Engineer: Which surface of the target, BRISC and BRCA1-A complex member 2, does this nanobody cover?

Analyst: A stretch of beta strands and adjoining loops, where hydrophobic side chains lie alongside acidic and polar ones. The structures and binding effects here are a model's predictions, not measurements.

Engineer: The target sequence is: LCVCVREQVQYITQGYQKRREYIAAFLSHFGESIAEYDAEGFTKISLLLEGLEFFFMVHIVELPLYFPRDQPTFTFQSVYQYGSTGQPFVQVQKSYPYSPRWDGNEMAKRARVYFEEFSPQFREAAVANGKP

The starting nanobody, numbered sequentially rather than by an antibody scheme, is: QVQLVETGGGLVQPGGSLRLSCAASGFLSDSIVAGWARQVPGKGLEWVSYILGSGRTRYQDSVKGRFTISRDNAKSTVYLQMNSLKPEDTAVYYCATINLGTSSGLARTSWGQGTQVTVSS

Co-folded model of the target and the binder:
């Protein structure tokens, strides 16, 4: 019982450190694109991806409690299109190339590659299914 | 909720100038983006120029050198100075701001009602 509680505290503490590492890497790799991040719990970071074509923001909506074992959720949001209820058009991505063994810098580099590869698909979906 | 009101549109000859103003009901310094988009006939909505929260400005390639965006945070106003206007600049110009929601983290875009700019000989 005492061992289980100590292990839970260690795991939560390690999760906090890994989340902080992840966000620090994103700040370094994305620089000007950073719009906001959670500076207390390091649970979220928001990017404004610049382009004359659109299509921004990628929210790193939540870094989960058991990060890096559990992967972050990426939310892509349109600034041009809306859903049927008037909310911004979004797509949530929970399945993308990810390893819990990557350090923060590798995770940021891999995320950049994924954002670049996914953005055209997101744009097509927003134009086809969103309302301007 | 930020309310935005554009002024300054109108009819102008090619080569002319217009200055658009956008009065905001909230603090522009809290916005991660403030700027101008336009609806060109037969095309979708496109960003023309904007100011990031850092103060850095960006311009669509087709307007670089001709348009200048500026912001007066004390007056909660964004300006777009449009010089050397061309017929292809004809559009409804919308002021827009992007703010982050405190709980959801999703961005919220506020749009003005638009002001018509027509460049015609």
């Amino acid at each position: 019982l005492c061992v289980c509680v100590r292990e839970q505290v260690q795991y939560i503490t390690q999760g906090y450190q890994k989340r902080r590492e992840y966000i620090a890497a994103f700040l370094s790799h994305f620089g000007e694109s950073i719009a906001e991040y959670d500076a207390e719990g390091f649970t979220k970071i928001s990017l404004l991806l610049e382009g004359l074509e659109f299509f921004f923001m990628v929210h790193i909506v939540e870094l989960p409690l058991y990060f890096p074992r559990d992967q972050p959720t990426f939310t892509f949001q349109s600034v041009y299109q809306y859903g049927s209820t008037g909310q911004p058009f979004v797509q949530v991505q929970k399945s993308y190339p990810y390893s819990p063994r990557w350090d923060g810098n590798e995770m940021a580099k891999r995320a950049r590659v994924y954002f670049e590869e996914f953005s055209p698909q997101f744009r097509e979906a927003a134009v086809a299914n969103g309302k301007p | 909720q930020v309310q935005l009101v554009e002024t300054g549109g109108g009819l102008v000859q090619p080569g002319g100038s217009l200055r658009l103003s956008c009065a905001a009901s909230g603090f522009l310094s809290d916005s991660i983006v403030a700027g101008w988009a336009r609806q060109v006939p037969g095309k979708g909505l496109e960003w023309v120029s904007y100011i990031l929260g850092s103060g850095r400005t960006r311009y669509q390639d087709s307007v670089k050198g001709r348009f200048t965006i500026s912001r007066d945070n004390a007056k909660s106003t964004v300006y777009l100075q449009m010089n050397s206007l061309k017929p292809e600049d004809t559009a409804v110009y919308y002021c827009a701001t992007i703010n982050l929601g405190t709980s959801s983290g999703l961005a919220r875009t506020s749009w003005g009602q638009g002001t018509q700019v027509t460049v015609s000989s």

What does L106Y do in CDR3?

Analyst: The binder's Leu106 only grazes the target's His59, Thr75, Gln77 and Val90. The mutant comes out about level in the prediction, so the baseline stays. Tyrosine packs against His59, Gln77, Pro88 and Val90, but the binder shifts, and losses at the target's Met57 and Tyr80 may cancel the gains.

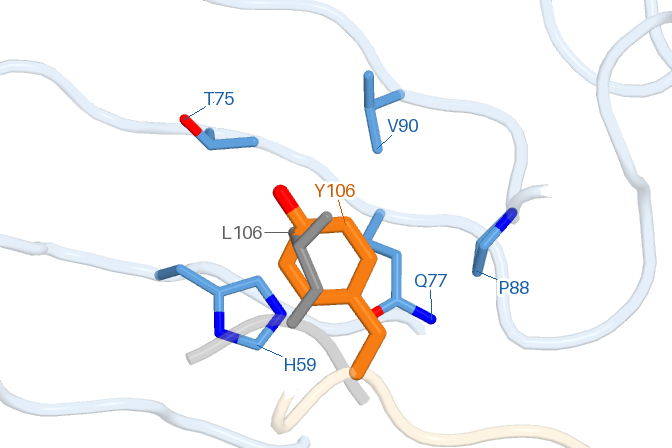
L106Y beside target His59, Gln77, Pro88 and Val90, with the old side chain gray, the new one orange and target residues blue. Here and below, any dashes link polar atoms that lie close in one sampled model; the text counts only contacts that most of the models share.

Engineer: What about Y50F+Y59R in CDR2?

Analyst: The binder's Tyr50 brushes the target's Glu50, while its Tyr59 has no steady contact. This is a better predicted binder and becomes the baseline. Phe50 packs against the target's Leu48 and Phe55, whereas Arg59 only skims Glu50 and Phe55. Shedding the hydroxyl may suit that hydrophobic patch, though neither mutation can be credited alone.

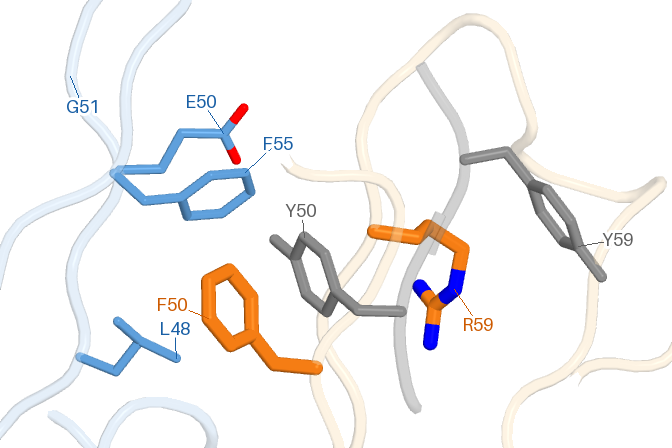
Y50F+Y59R near target Leu48, Glu50 and Phe55.

Engineer: And V33Y+G105R, in CDR1 and CDR3?

Analyst: The binder's Val33 lightly touches the target's Ala35 and Leu48, and its Gly105 lies by the target's His59 and Val61. The mutant falls far behind in the prediction, with no reliable placement on the target. Either larger side chain could crowd the interface.

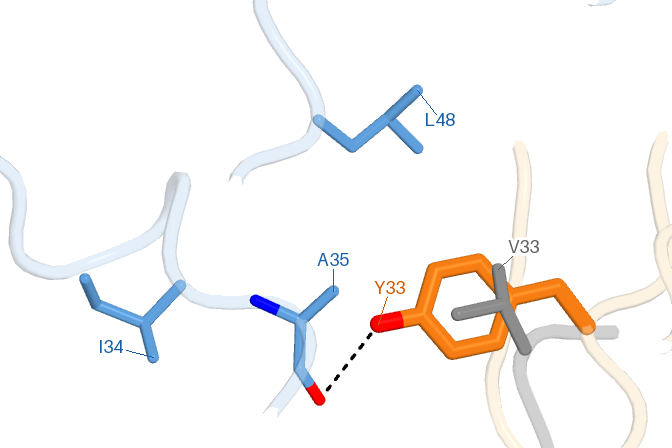
V33Y near target Ile34, Ala35 and Leu48.

Engineer: How does L106Y fare with Phe50 and Arg59 in the binder?

Analyst: Here Leu106 skims the target's Thr75, Gln77, Gln87 and Val90. The mutant comes out ahead in the prediction and is carried forward. Tyr106 rests against the target's Gln87 and Pro88, and aromatic rings often pack well on proline. The mutation's value apparently depends on how the rest of the binder sits.

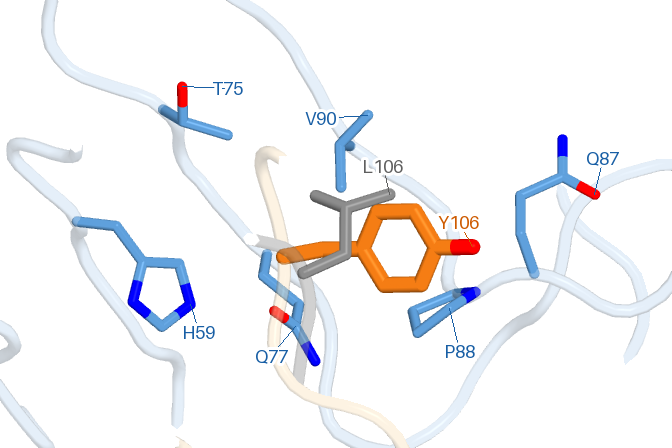
L106Y beside target Gln77, Gln87, Pro88 and Val90.

Engineer: What happens next door with A107Y?

Analyst: The binder's Ala107 hydrogen-bonds through its backbone to the target's Gln77. The mutant is a poorer predicted binder. Tyrosine reaches the target's Ser46 with a hydrogen bond and packs against His59, but bonds to the target's Gln77, Glu36 and Lys44 disappear. Fitting the ring probably disturbs the surrounding loops.

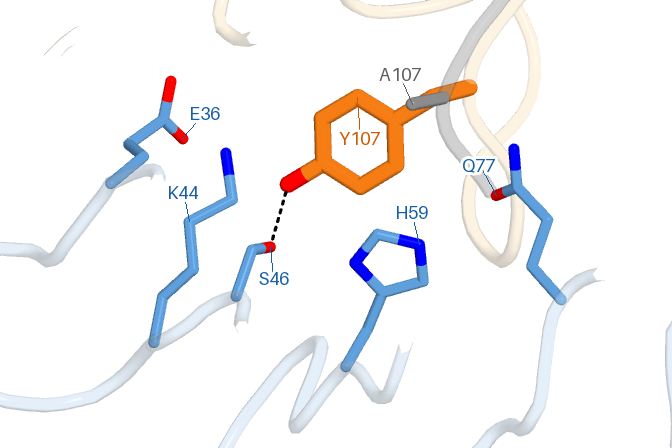
A107Y among target Lys44, Ser46, His59 and Gln77.

Engineer: What does F50D do?

Analyst: The binder's Phe50 lies against the target's Leu48 and Phe55. With aspartate it comes out far behind in the prediction, and no convincing complex forms. Burying a charge against hydrophobic side chains is likely costly.

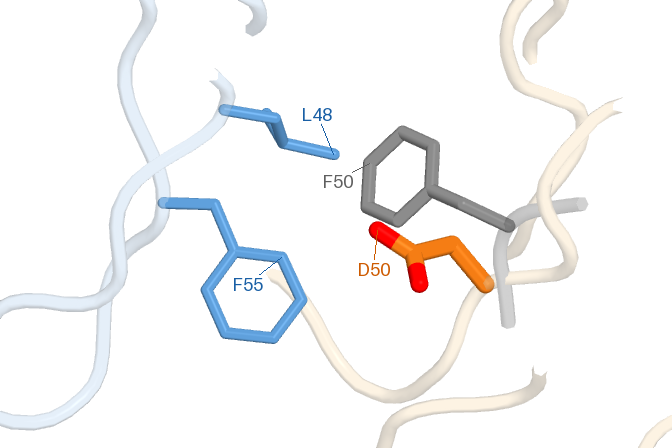
F50D beside target Leu48 and Phe55.

Engineer: And F50A?

Analyst: That replaces the same ring on Leu48 and Phe55, and gives a much poorer predicted binder. Ala50 still meets Phe55 but no longer packs on Leu48, and hydrogen bonds to the target's Glu36 and Lys44 vanish. A methyl group seems too small to seat the binder.

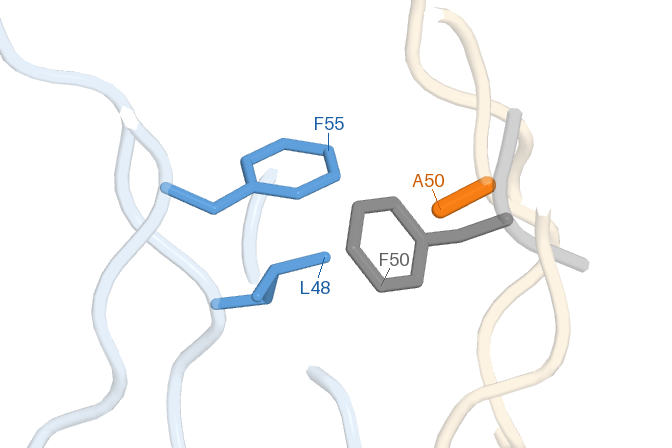
F50A beside target Leu48 and Phe55.

Engineer: How about V33N?

Analyst: The binder's Val33 makes only glancing contact with the target's Ala35. The prediction puts this mutant far behind, without a dependable binding position. So light a contact hardly explains that, but valine may help shape CDR1 in a way that polar asparagine or bulky tyrosine cannot.

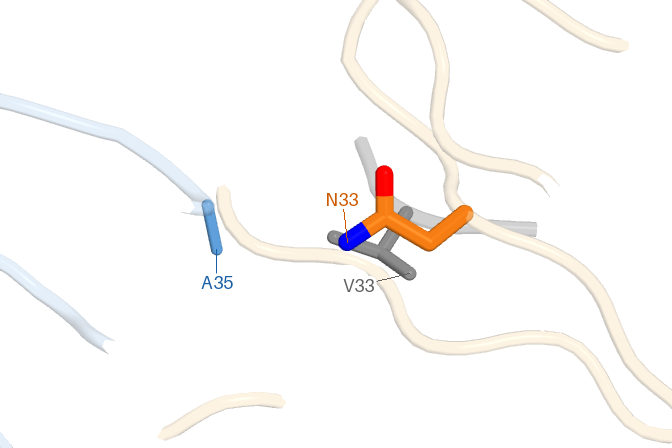
V33N next to target Ala35.

Engineer: What about L52F in CDR2?

Analyst: The binder's Leu52 just reaches the target's Glu32, Ile34, Ala35 and Leu48. The mutant is a better predicted binder, making it the new baseline. Phe52 packs against Ile34, Ala35 and Leu48, so the broader ring probably fills hydrophobic space that leucine leaves open.

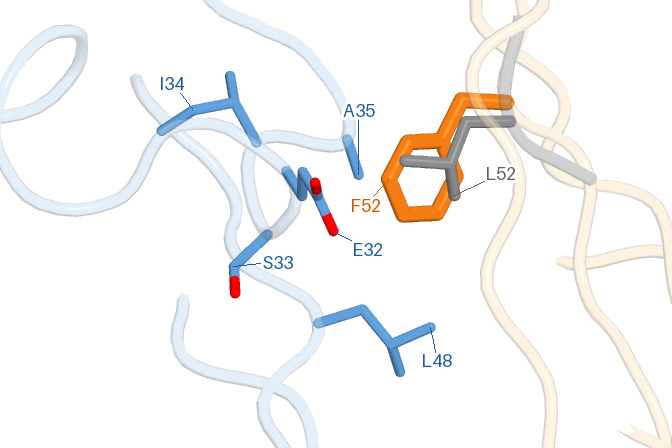
L52F beside target Ile34, Ala35 and Leu48.

Engineer: And R58S+Y106S?

Analyst: The binder's Arg58 packs against the target's Glu32, hydrogen-bonds to Ser33 and the Leu48 backbone, and forms a salt bridge with Glu50. Its Tyr106 covers the target's Gln87, Pro88 and Val90. The pair comes out far behind in the prediction, with no clear docking. Serine presumably lacks the reach for either role, though the blame cannot be divided.

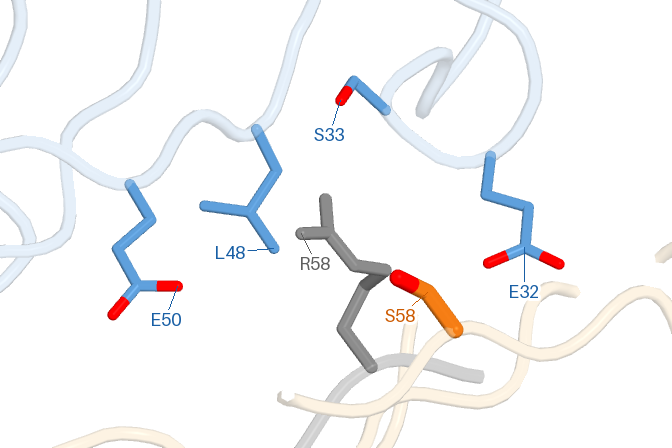
R58S near target Glu32, Ser33, Leu48 and Glu50.

Engineer: What does R56Y do in CDR2?

Analyst: The binder's Arg56 leans on the target's Glu32. Tyrosine makes a far poorer predicted binder that finds no settled position. Positive charge may matter beside that glutamate even without a salt bridge, or the rigid ring may not fit.

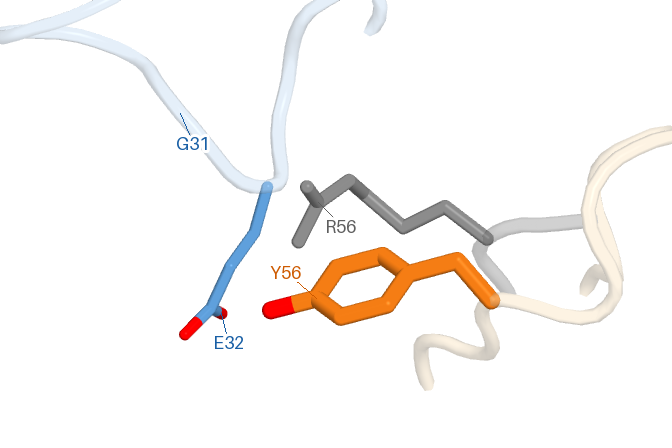
R56Y near target Gly31 and Glu32.

Engineer: How does F50V+Y106N go?

Analyst: The binder's Phe50 covers the target's Leu48 and Phe55, and its Tyr106 covers Gln87, Pro88 and Val90. This mutant lands far behind in the prediction, with its placement uncertain. Losing either ring could be responsible.

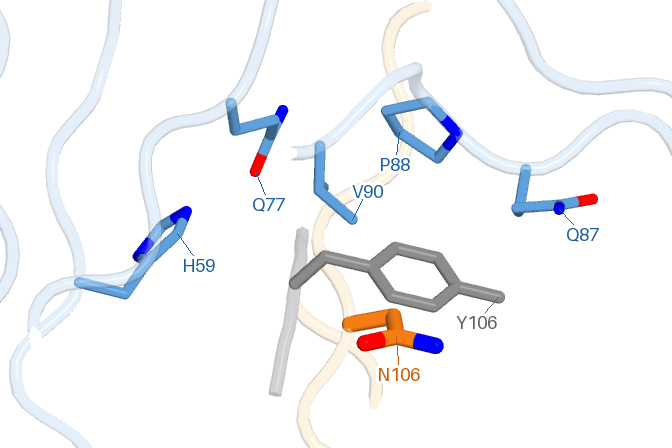
Y106N near target Gln87, Pro88 and Val90.

Engineer: And F50M alone?

Analyst: Again the ring on the target's Leu48 and Phe55 is replaced. The result is a much poorer predicted binder, lacking a credible complex. Methionine is large and hydrophobic, so the patch seems to need phenylalanine's flat, rigid shape as well.

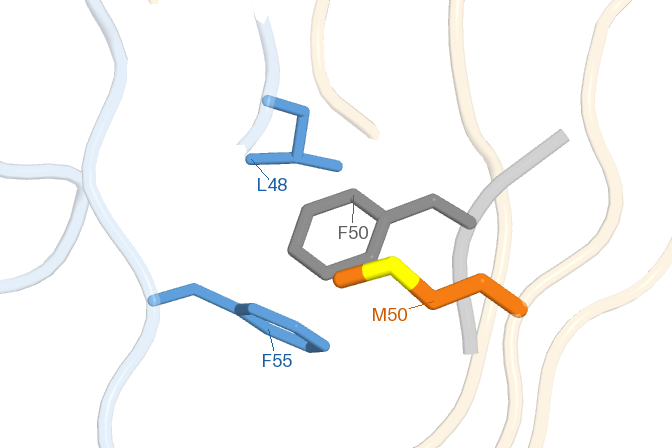
F50M beside target Leu48 and Phe55.

Engineer: What about G101E in CDR3?

Analyst: The binder's Gly101 is in faint contact with the target's Lys44. The mutant comes out ahead in the prediction and takes over as the baseline. Glu101 also only brushes Lys44, while the binder's Thr102 now packs against the target's His59. Charge attraction or a stiffer loop could help, but no salt bridge appears and the contacts leave the cause open.

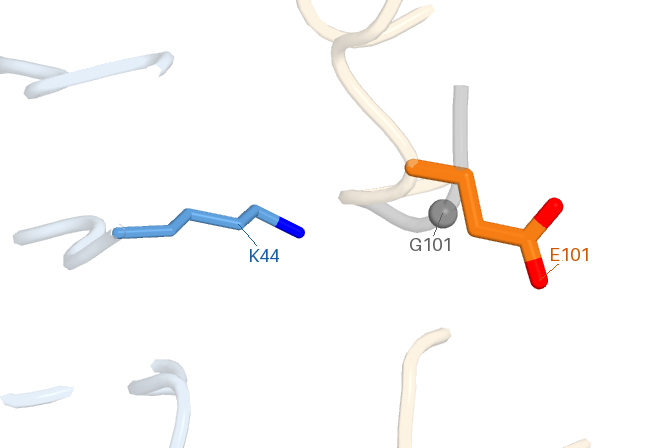
G101E near target Lys44.

Engineer: What does Y106H do?

Analyst: The binder's Tyr106 sits on the target's Gln87 and Pro88. Histidine puts the design far behind in the prediction, with no trustworthy placement. Its smaller, more polar ring probably cannot supply the same packing.

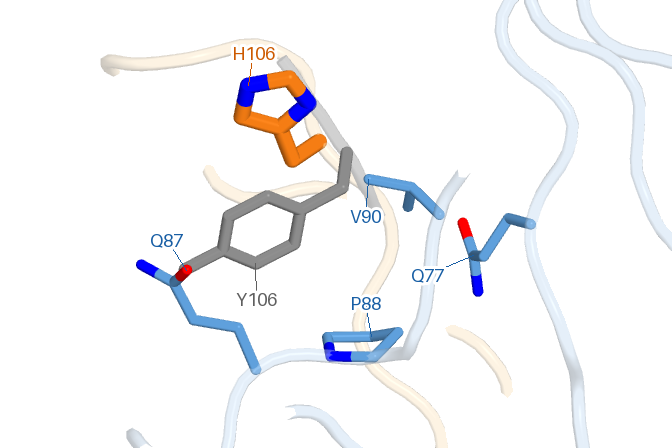
Y106H near target Gln87, Pro88 and Val90.

Engineer: And I98F in CDR3?

Analyst: The binder's Ile98 packs against the target's Met57. The mutant is neither a better nor a poorer predicted binder, so the baseline stands. Phe98 keeps Met57 and adds the target's Val79, but the binder's Leu100 loses Met57 and its Thr102 loses the target's His59. The gains and losses appear to balance.

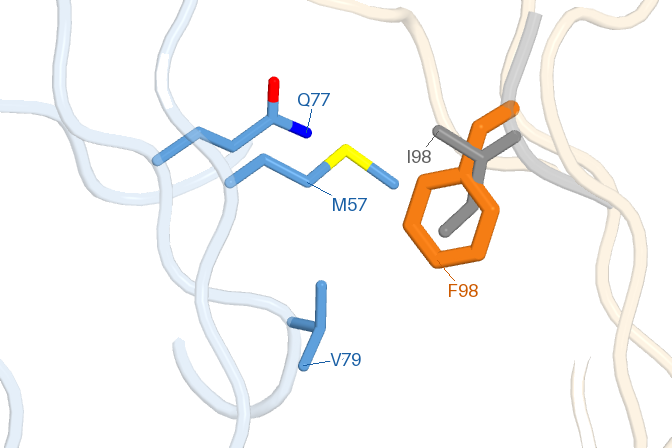
I98F beside target Met57, Gln77 and Val79.

Engineer: Which design is best overall?

Analyst: The one carrying Y50F+L52F+Y59R+G101E+L106Y, a far better predicted binder than the start, with a confidently modelled interface. Its sequence is: QVQLVETGGGLVQPGGSLRLSCAASGFLSDSIVAGWARQVPGKGLEWVSFIFGSGRTRRQDSVKGRFTISRDNAKSTVYLQMNSLKPEDTAVYYCATINLETSSGYARTSWGQGTQVTVSS

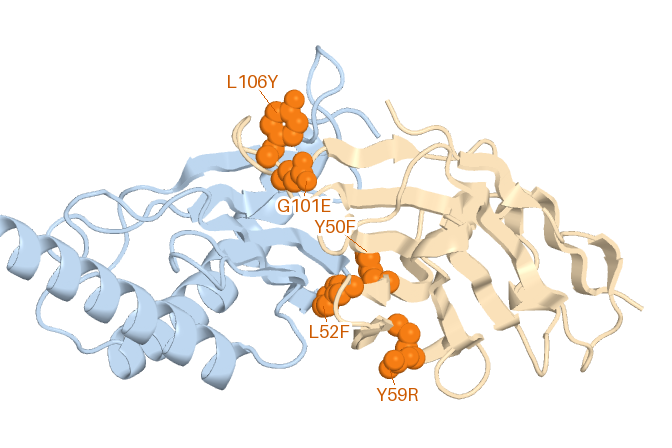
The final complex, with the target pale blue, the binder pale orange and side chains that differ from the start as orange spheres.

Engineer: So what does this target want from a binder?

Analyst: The predictions favor aromatic rings on its hydrophobic patches: the binder's Phe50 on Leu48 and Phe55, Phe52 on Ile34, Ala35 and Leu48, and, in this setting, Tyr106 on Gln87 and Pro88. They also favor keeping Arg56 by the target's Glu32, and probably Arg58 paired with the target's Glu50. Glutamate is preferred to glycine at binder position 101, while isoleucine and phenylalanine both serve at 98.

Around these, the binder's Leu100 and Thr102 add packing, and its Ser31, Trp47, Ala107 and Trp111 hydrogen-bond to the target's Glu36, Val79 backbone, Gln77 and Tyr82, respectively. The predictions argue against small, charged or flexible replacements for the binder's Phe50, histidine at 106, asparagine at 33, and tyrosine at 56 or 107. Added bulk looks most useful where it firms up a loose contact without displacing those already made.